Engineer: The target is an Lrp/AsnC family transcriptional regulator from a Candidatus Bathyarchaeota archaeon, possibly just one domain of it. The site centres on a helix and the loop and strand that follow. The binder is an antibody Fv.

Target sequence: MPVLAYVLFKVNSGTEREVAQKLIEFGEVKQADIIFGEYDVVAKMVTQDLDKLEEFVSEKIRAVPNVLVTSTMIISREYKAINQIPAKK

Starting design: VH: EVQLVQSGAEVKKPGSSVKVSCKASGYTFSDHAISWVRQAPGQGLEWMGVIDPEDGETNYAQKFQGRVTITADESTSTAYMELSSLRSEDTAVYYCARLLHPETRVMVYWGQGTLVTVSS VL: NFMLTQPHSVSESPGKTVTISCTRSSGSVEKYNVQWYQQRPGSAPTTVIYEGKIRRTGVPDRFSGSIDSSSNSASLTISGLKTEDEADYYCQSYDKSTGDVVFGGGTKLTVL

Predicted complex (target, then binder):
Amino acid sequence: MPVLAYVLFKVNSGTEREVAQKLIEFGEVKQADIIFGEYDVVAKMVTQDLDKLEEFVSEKIRAVPNVLVTSTMIISREYKAINQIPAKK
Amino acid sequence: EVQLVQSGAEVKKPGSSVKVSCKASGYTFSDHAISWVRQAPGQGLEWMGVIDPEDGETNYAQKFQGRVTITADESTSTAYMELSSLRSEDTAVYYCARLLHPETRVMVYWGQGTLVTVSS
Amino acid sequence: NFMLTQPHSVSESPGKTVTISCTRSSGSVEKYNVQWYQQRPGSAPTTVIYEGKIRRTGVPDRFSGSIDSSSNSASLTISGLKTEDEADYYCQSYDKSTGDVVFGGGTKLTVL
Repeated sequence: MPVLAYVLFKVNSGTEREVAQKLIEFGEVKQADIIFGEYDVVAKMVTQDLDKLEEFVSEKIRAVPNVLVTSTMIISREYKAINQIPAKK
Repeated sequence: EVQLVQSGAEVKKPGSSVKVSCKASGYTFSDHAISWVRQAPGQGLEWMGVIDPEDGETNYAQKFQGRVTITADESTSTAYMELSSLRSEDTAVYYCARLLHPETRVMVYWGQGTLVTVSS
Repeated sequence: NFMLTQPHSVSESPGKTVTISCTRSSGSVEKYNVQWYQQRPGSAPTTVIYEGKIRRTGVPDRFSGSIDSSSNSASLTISGLKTEDEADYYCQSYDKSTGDVVFGGGTKLTVL
């Protein structure tokens, strides 16, 4: 059963765009956003199982240049709204 | 882990059509656009068009408008490029490529290519 | 649409540095809108640099990209040349007004 997670990132100042884009190179990464607050980037990820998630984060995600800290949040249950506001183009 | 695997080589007569497939794996198919690029023998890369699998929207290069149709089937994670009214100058290797994101048309993963030969 | 002009060929010795230019004919070259692809003979293209200077994961740091607004051009620089770098190199940009992808004509790099 696939595992969904959010991974929060602290990155070197000024590298947020580069990090976010490198994250979405990976097939496991569904989305990456630059955010304001304690963390700098958040990525939504999907893997086959929890072991694959841990392997992916430790071996691939931590190897991304400029990543300082990661914090992994396993999604217990996902709820999606049917009527979404269109993204800005 | 991300892979794009294309259908095999084809030999076509002038005036016919060809449909090349591109099966994607290793990511969520609807999350990323697929672009098609061709390369005639000894020539450079030529962009044909792009599809967003999420909503099926396409954008075609002006040169191919009216002759090219790009489609996507989410249930099989497969994109297709169909080129009609084939001519000898359509002889080329046809590539699919997965975009990083739509704003810049950055191609990150490429299929192996499909040779289409148009000859009488 | 605009055009991207590349030198037809460049050559240099192993261990040396080469720069491949990519000049935009109209409109300004934008720092987030230039990609570089490598194509070895008989192979599909691979992505080397995107958005002007970001290296694709797995690409050696001897590959770098830059933008020069004064000459309206982008450059791919390869230092410490290796024989395996012998390939065709294409720059690419995106025309926001038409939605079209535009490729440069390609540059053949020979490592002597």

Analyst: All structures and outcomes here are computed, and no experiment confirms them. H: and L: mark the binder's heavy and light chains, each numbered sequentially, and residues without a prefix are the target's. Each candidate is built on and compared with the working design, the best so far.

Engineer: What comes of glutamine in place of H:Tyr27 in CDR-H1, with arginine in place of L:Thr57 in CDR-L2?

Analyst: That candidate is a poorer predicted binder. H:Tyr27 rests against Gly27, while L:Thr57 hydrogen-bonds to Glu25 through both backbone and side chain. The variant has no reliable placement on the target, and either swap could be responsible.

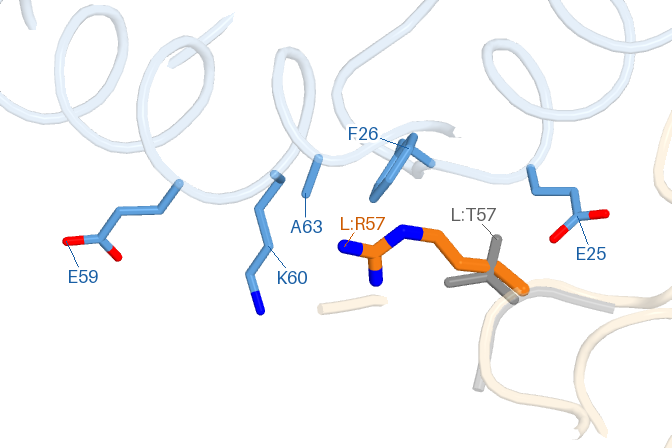
Arginine (orange) in place of L:Thr57 (gray), with target residues in blue, including Glu25 and Phe26. The close-ups each come from a single predicted structure, whose polar contacts are dashed; the text follows the consensus of the predictions, so the two can differ.

Engineer: And tryptophan in place of L:Tyr32 in CDR-L1, with lysine in place of L:Arg56 in CDR-L2?

Analyst: The pair makes a better predicted binder, and both swaps enter the working design. Tryptophan lies against Arg17 as tyrosine does, offering a broader ring. Lysine touches Glu25 but lacks arginine's salt bridge to it. These contacts don't clearly explain the gain, and neither swap can take the credit alone.

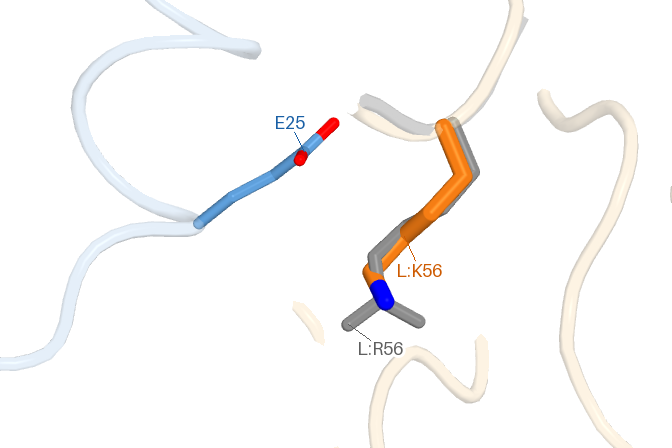
Lysine in place of L:Arg56, with target Glu25.

Engineer: How about serine in place of L:Tyr50, in the framework just before CDR-L2?

Analyst: It is a far poorer predicted binder. The tyrosine lies across Gln21 and Glu25 on the helix and hydrogen-bonds to Glu25. Serine keeps a hydroxyl but is probably too short to do either job, though the variant's pose is uncertain.

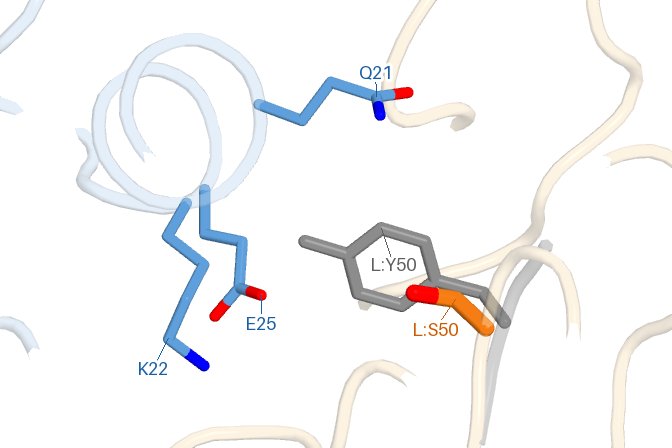
Serine in place of L:Tyr50, overlaid on the earlier pose, with target Gln21, Lys22 and Glu25.

Engineer: What about arginine in place of H:Thr28 in CDR-H1, plus glutamine in place of L:Trp32?

Analyst: A poorer predicted binder results. H:Thr28 hydrogen-bonds to Lys30, and L:Trp32 leans on Arg17. The new contacts can't be read with confidence. Arginine might repel Lys30, or the loss of the ring beside Arg17 might matter.

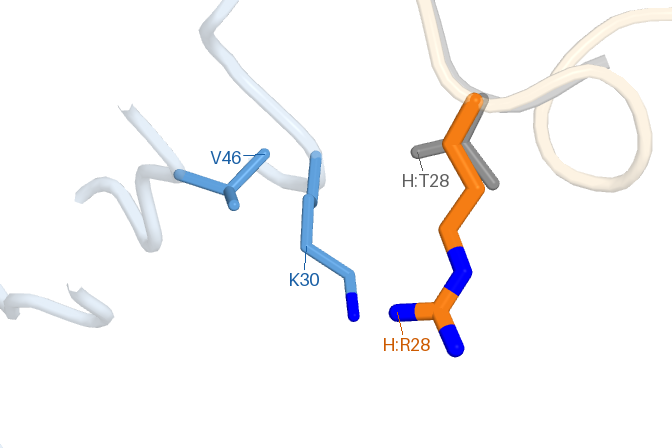
Arginine in place of H:Thr28, with target Lys30 and Val46.

Engineer: How does asparagine do in place of L:Lys56?

Analyst: This candidate is a much poorer predicted binder, with no dependable pose. Lysine sits against the acidic Glu25. Asparagine is shorter and neutral, which suggests that the position needs the reach or positive charge that lysine and arginine share.

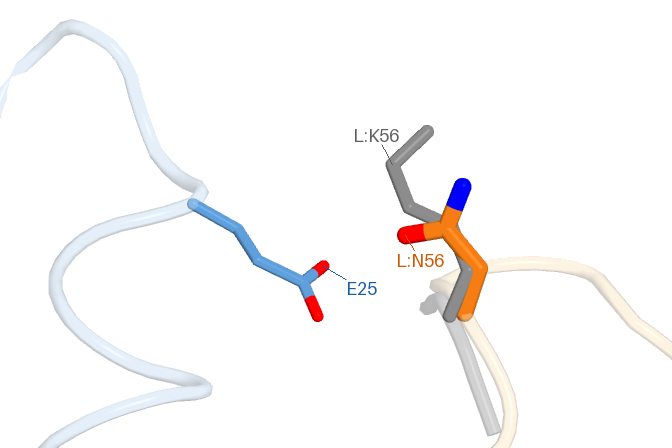
Asparagine in place of L:Lys56, overlaid on the earlier pose, with target Glu25.

Engineer: Take lysine in place of L:Tyr50, together with valine in place of L:Ile54 in CDR-L2.

Analyst: Together they give a far poorer predicted binder. The ring covering Gln21 and Glu25 goes, and the side chain resting on Glu18 and Lys22 gets shorter. Both swaps may loosen the fit along the helix, but their effects can't be separated, and the new arrangement is unresolved.

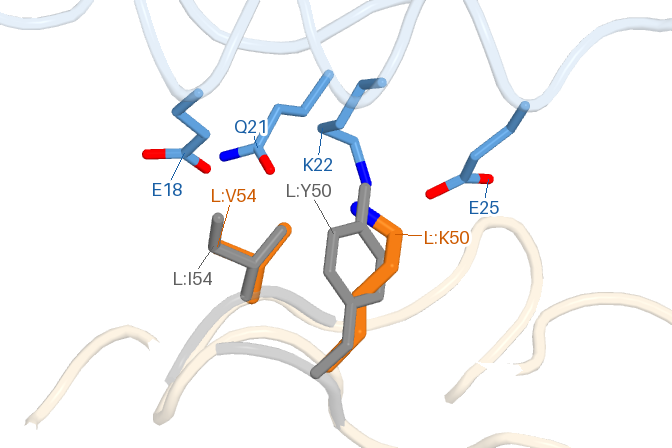
Lysine in place of L:Tyr50 and valine in place of L:Ile54, overlaid on the earlier pose, with target Glu18, Gln21, Lys22 and Glu25.

Engineer: What happens with serine in place of L:Thr57?

Analyst: The design becomes a far poorer predicted binder and can't be placed reliably. In principle, serine could make both of threonine's hydrogen bonds to Glu25. The missing methyl group may therefore matter, perhaps by orienting the hydroxyl or steadying the loop.

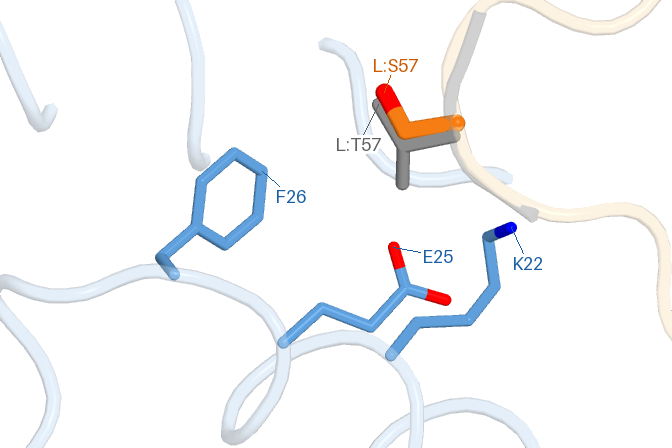
Serine in place of L:Thr57, overlaid on the earlier pose, with target Lys22, Glu25 and Phe26.

Engineer: And lysine in place of L:Thr57?

Analyst: That too is a much poorer predicted binder, with unclear contacts. Lysine could attract Glu25, but it gives up the hydroxyl that bonds there. Taken with serine and the earlier arginine candidate, this suggests that threonine's compact, branched shape counts for more than an opposite charge.

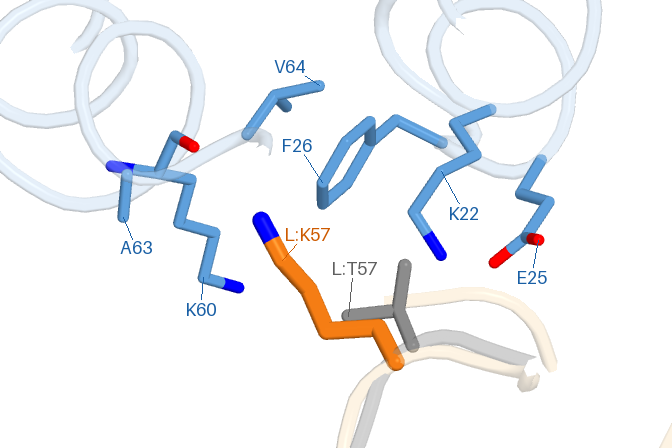
Lysine in place of L:Thr57, overlaid on the earlier pose, with target residues including Lys22, Glu25 and Lys60.

Engineer: What does glycine do in place of L:Asn33, in CDR-L1?

Analyst: It yields a better predicted binder and joins the working design. Neither residue touches the target consistently, so contacts don't explain this. Glycine allows more backbone shapes and might let nearby loops settle differently.

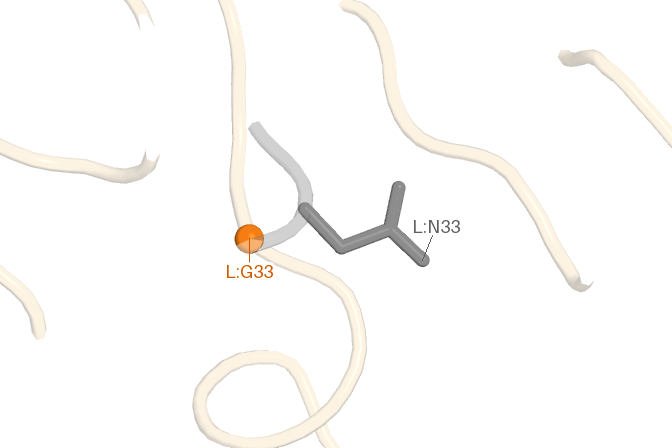
Glycine in place of L:Asn33, with no target residue close enough to draw.

Engineer: How about threonine in place of L:Glu51, in CDR-L2?

Analyst: The result is a far poorer predicted binder. Threonine keeps glutamate's hydrogen bond to Gln21 and also presses against that residue. L:Ile54 gains contact with Gln21, while L:Tyr50 trades its packing there for a hydrogen bond to the Gln21 backbone. That shift may be costly, as may losing the negative charge near Arg17, glutamate's salt-bridge partner in the starting design.

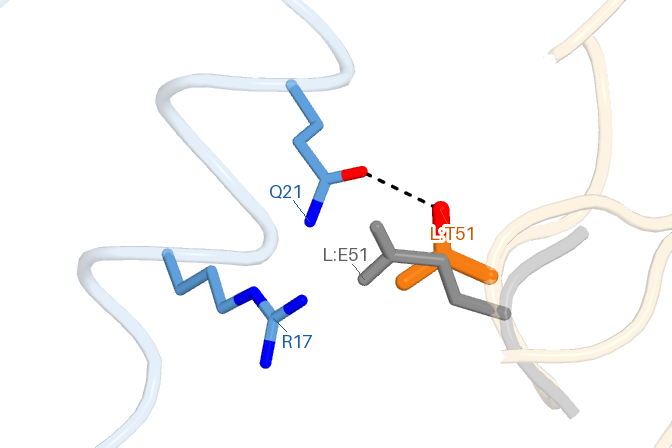
Threonine in place of L:Glu51, with target Arg17 and Gln21.

Engineer: Consider serine in place of H:Asp31 in CDR-H1, with histidine in place of L:Tyr50.

Analyst: That is a much poorer predicted binder, and its position on the target is uncertain. Serine can't form aspartate's salt bridge with Lys30, and histidine's smaller ring may not span Gln21 and Glu25 as tyrosine does. Either loss could account for it.

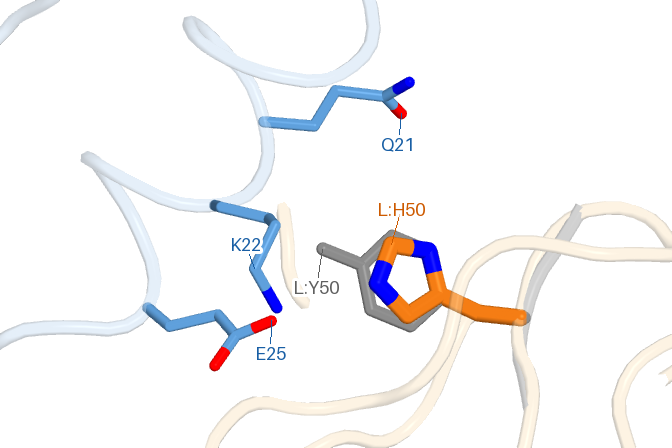
Histidine in place of L:Tyr50, overlaid on the earlier pose, with target Gln21, Lys22 and Glu25.

Engineer: In CDR-H3, what about arginine in place of H:Leu100 and tyrosine in place of H:Glu103?

Analyst: They produce a far poorer predicted binder. Leucine nestles against Gln21, Ile24 and Glu25, and the glutamate touches Lys89 at the target's C-terminus. No trustworthy pose emerges, but a charge beside nonpolar Ile24 and the loss of an acid beside Lys89 are both plausible costs.

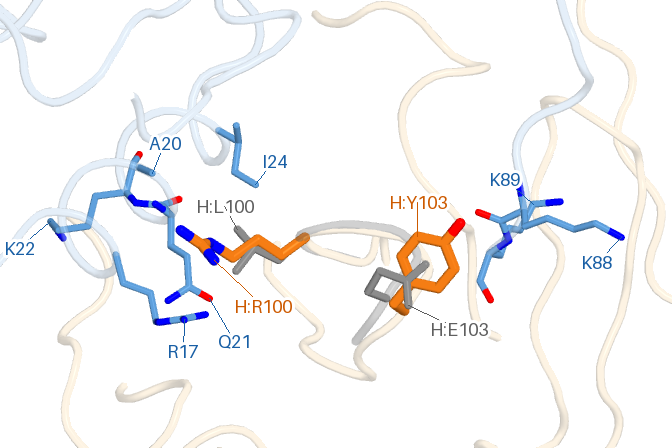
Arginine in place of H:Leu100 and tyrosine in place of H:Glu103, overlaid on the earlier pose, with target residues including Gln21, Ile24 and Lys89.

Engineer: What comes of phenylalanine in place of L:Tyr50?

Analyst: It is a far poorer predicted binder, without a settled pose. The ring remains, and only the hydroxyl that bonds to Glu25 is gone. Alongside the serine result, this implies that the position needs ring and hydroxyl together.

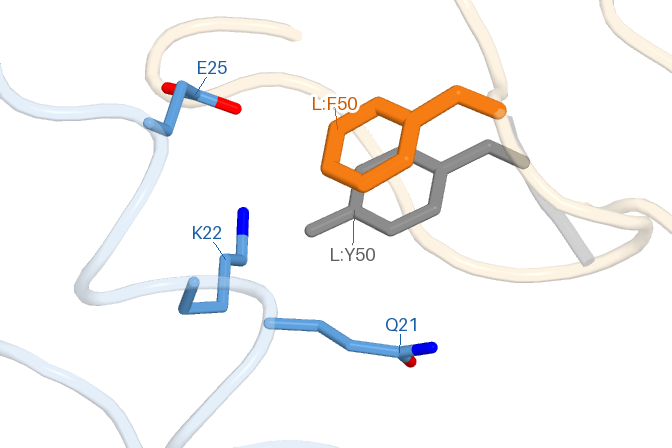
Phenylalanine in place of L:Tyr50, with target Gln21, Lys22 and Glu25.

Engineer: And glutamine in place of H:Asp31, with histidine in place of H:Arg98 in CDR-H3?

Analyst: This pair makes a much poorer predicted binder. Glutamine only grazes Lys30, where aspartate forms a salt bridge. Histidine loses arginine's hydrogen bond to the Ile24 backbone and finds no lasting contact. Elsewhere, H:Thr28 loses its bond to Lys30 and L:Lys56 its contact with Glu25, although L:Glu51 now leans on Gln21. How the cost divides between the swaps is unknown.

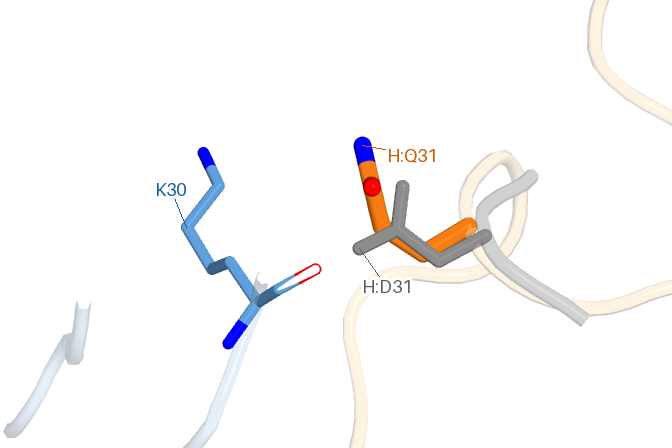
Glutamine in place of H:Asp31, with target Lys30.

Engineer: How does leucine fare in place of L:Ile54?

Analyst: The candidate is a far poorer predicted binder, and its contacts are uncertain. Isoleucine fits against Glu18 and Lys22, a helical turn apart. Leucine is the same size but branches farther from the backbone, so shape is the likely issue.

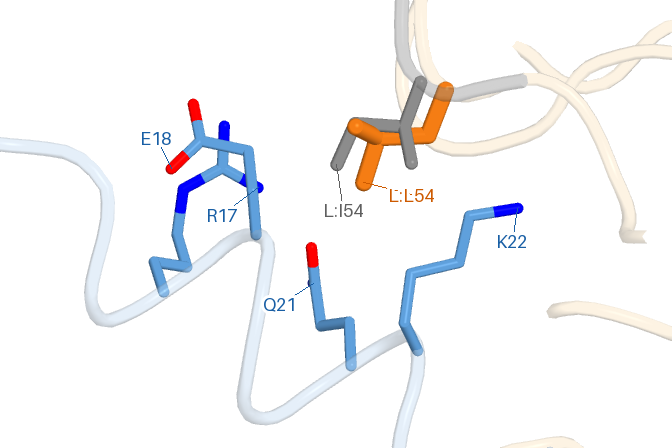
Leucine in place of L:Ile54, with target Arg17, Glu18, Gln21 and Lys22.

Engineer: What about arginine in place of H:His32, in CDR-H1?

Analyst: It gives a better predicted binder, and the swap is kept. Histidine only brushes Ile24, whereas arginine hydrogen-bonds to the backbones of Ile24 and Val29. H:Arg98 also gains a bond to the Glu25 backbone. Helix ends often expose carbonyl oxygens, and arginine's length probably brings its hydrogen-bond donors within reach.

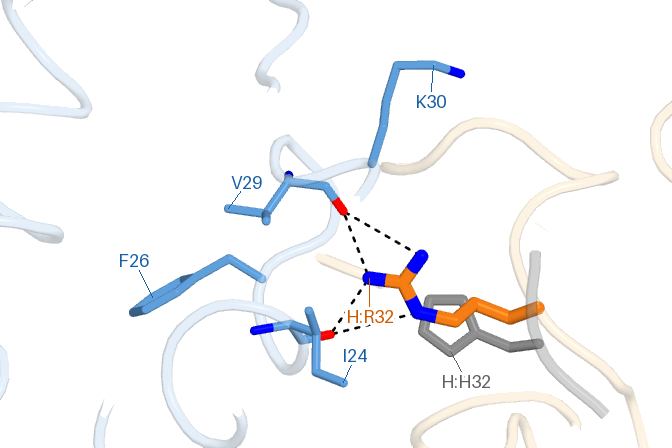
Arginine in place of H:His32, with target Ile24, Phe26, Val29 and Lys30.

Engineer: Which design is best overall?

Analyst: The one carrying L:Trp32, L:Gly33, L:Lys56 and H:Arg32. It is a far better predicted binder than the start, with moderate confidence in its modelled interface.

Final design: VH: EVQLVQSGAEVKKPGSSVKVSCKASGYTFSDRAISWVRQAPGQGLEWMGVIDPEDGETNYAQKFQGRVTITADESTSTAYMELSSLRSEDTAVYYCARLLHPETRVMVYWGQGTLVTVSS VL: NFMLTQPHSVSESPGKTVTISCTRSSGSVEKWGVQWYQQRPGSAPTTVIYEGKIRKTGVPDRFSGSIDSSSNSASLTISGLKTEDEADYYCQSYDKSTGDVVFGGGTKLTVL

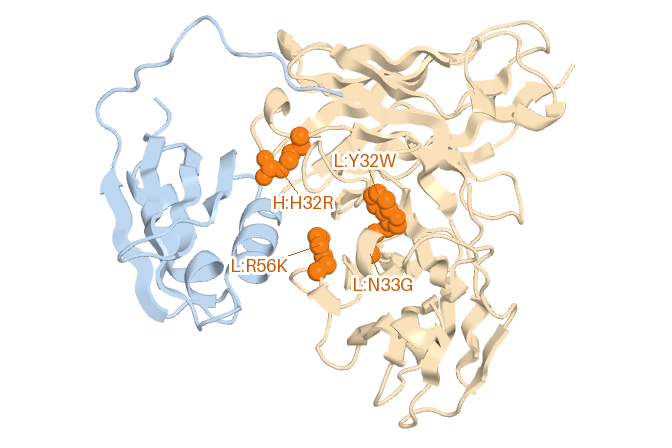
The final complex, with the target pale blue, the binder pale orange and side chains that differ from the start as orange spheres.

Engineer: So what does this target want from a binder?

Analyst: The predictions favor a close fit around Glu25, using the ring and hydroxyl of L:Tyr50, the branched, hydroxyl-bearing L:Thr57 and a long, positive side chain such as L:Lys56. Along the helix, they favor L:Ile54 against Glu18 and Lys22, and acidic L:Glu51 by Arg17 and Gln21. Away from direct contact, they prefer the small L:Gly33.

On the heavy chain, they favor long hydrogen-bond donors, H:Arg32 and H:Arg98, for the target's backbone around the helix end. Nonpolar H:Leu100 covers Ile24 and acidic H:Asp31 pairs with Lys30, though these two and H:Arg98 are only changed in paired swaps. In the final model, H:Asp52, H:Asp55 and H:Glu57 form salt bridges with Lys89, but no candidate tests them.

The predictions argue against removing acids that face the target's basic residues, or trading a fitted hydrogen bond to Glu25 for a positive charge. They also disfavor even conservative swaps at L:Tyr50, L:Ile54 and L:Thr57, where one hydroxyl, branch point or methyl group makes a large computed difference.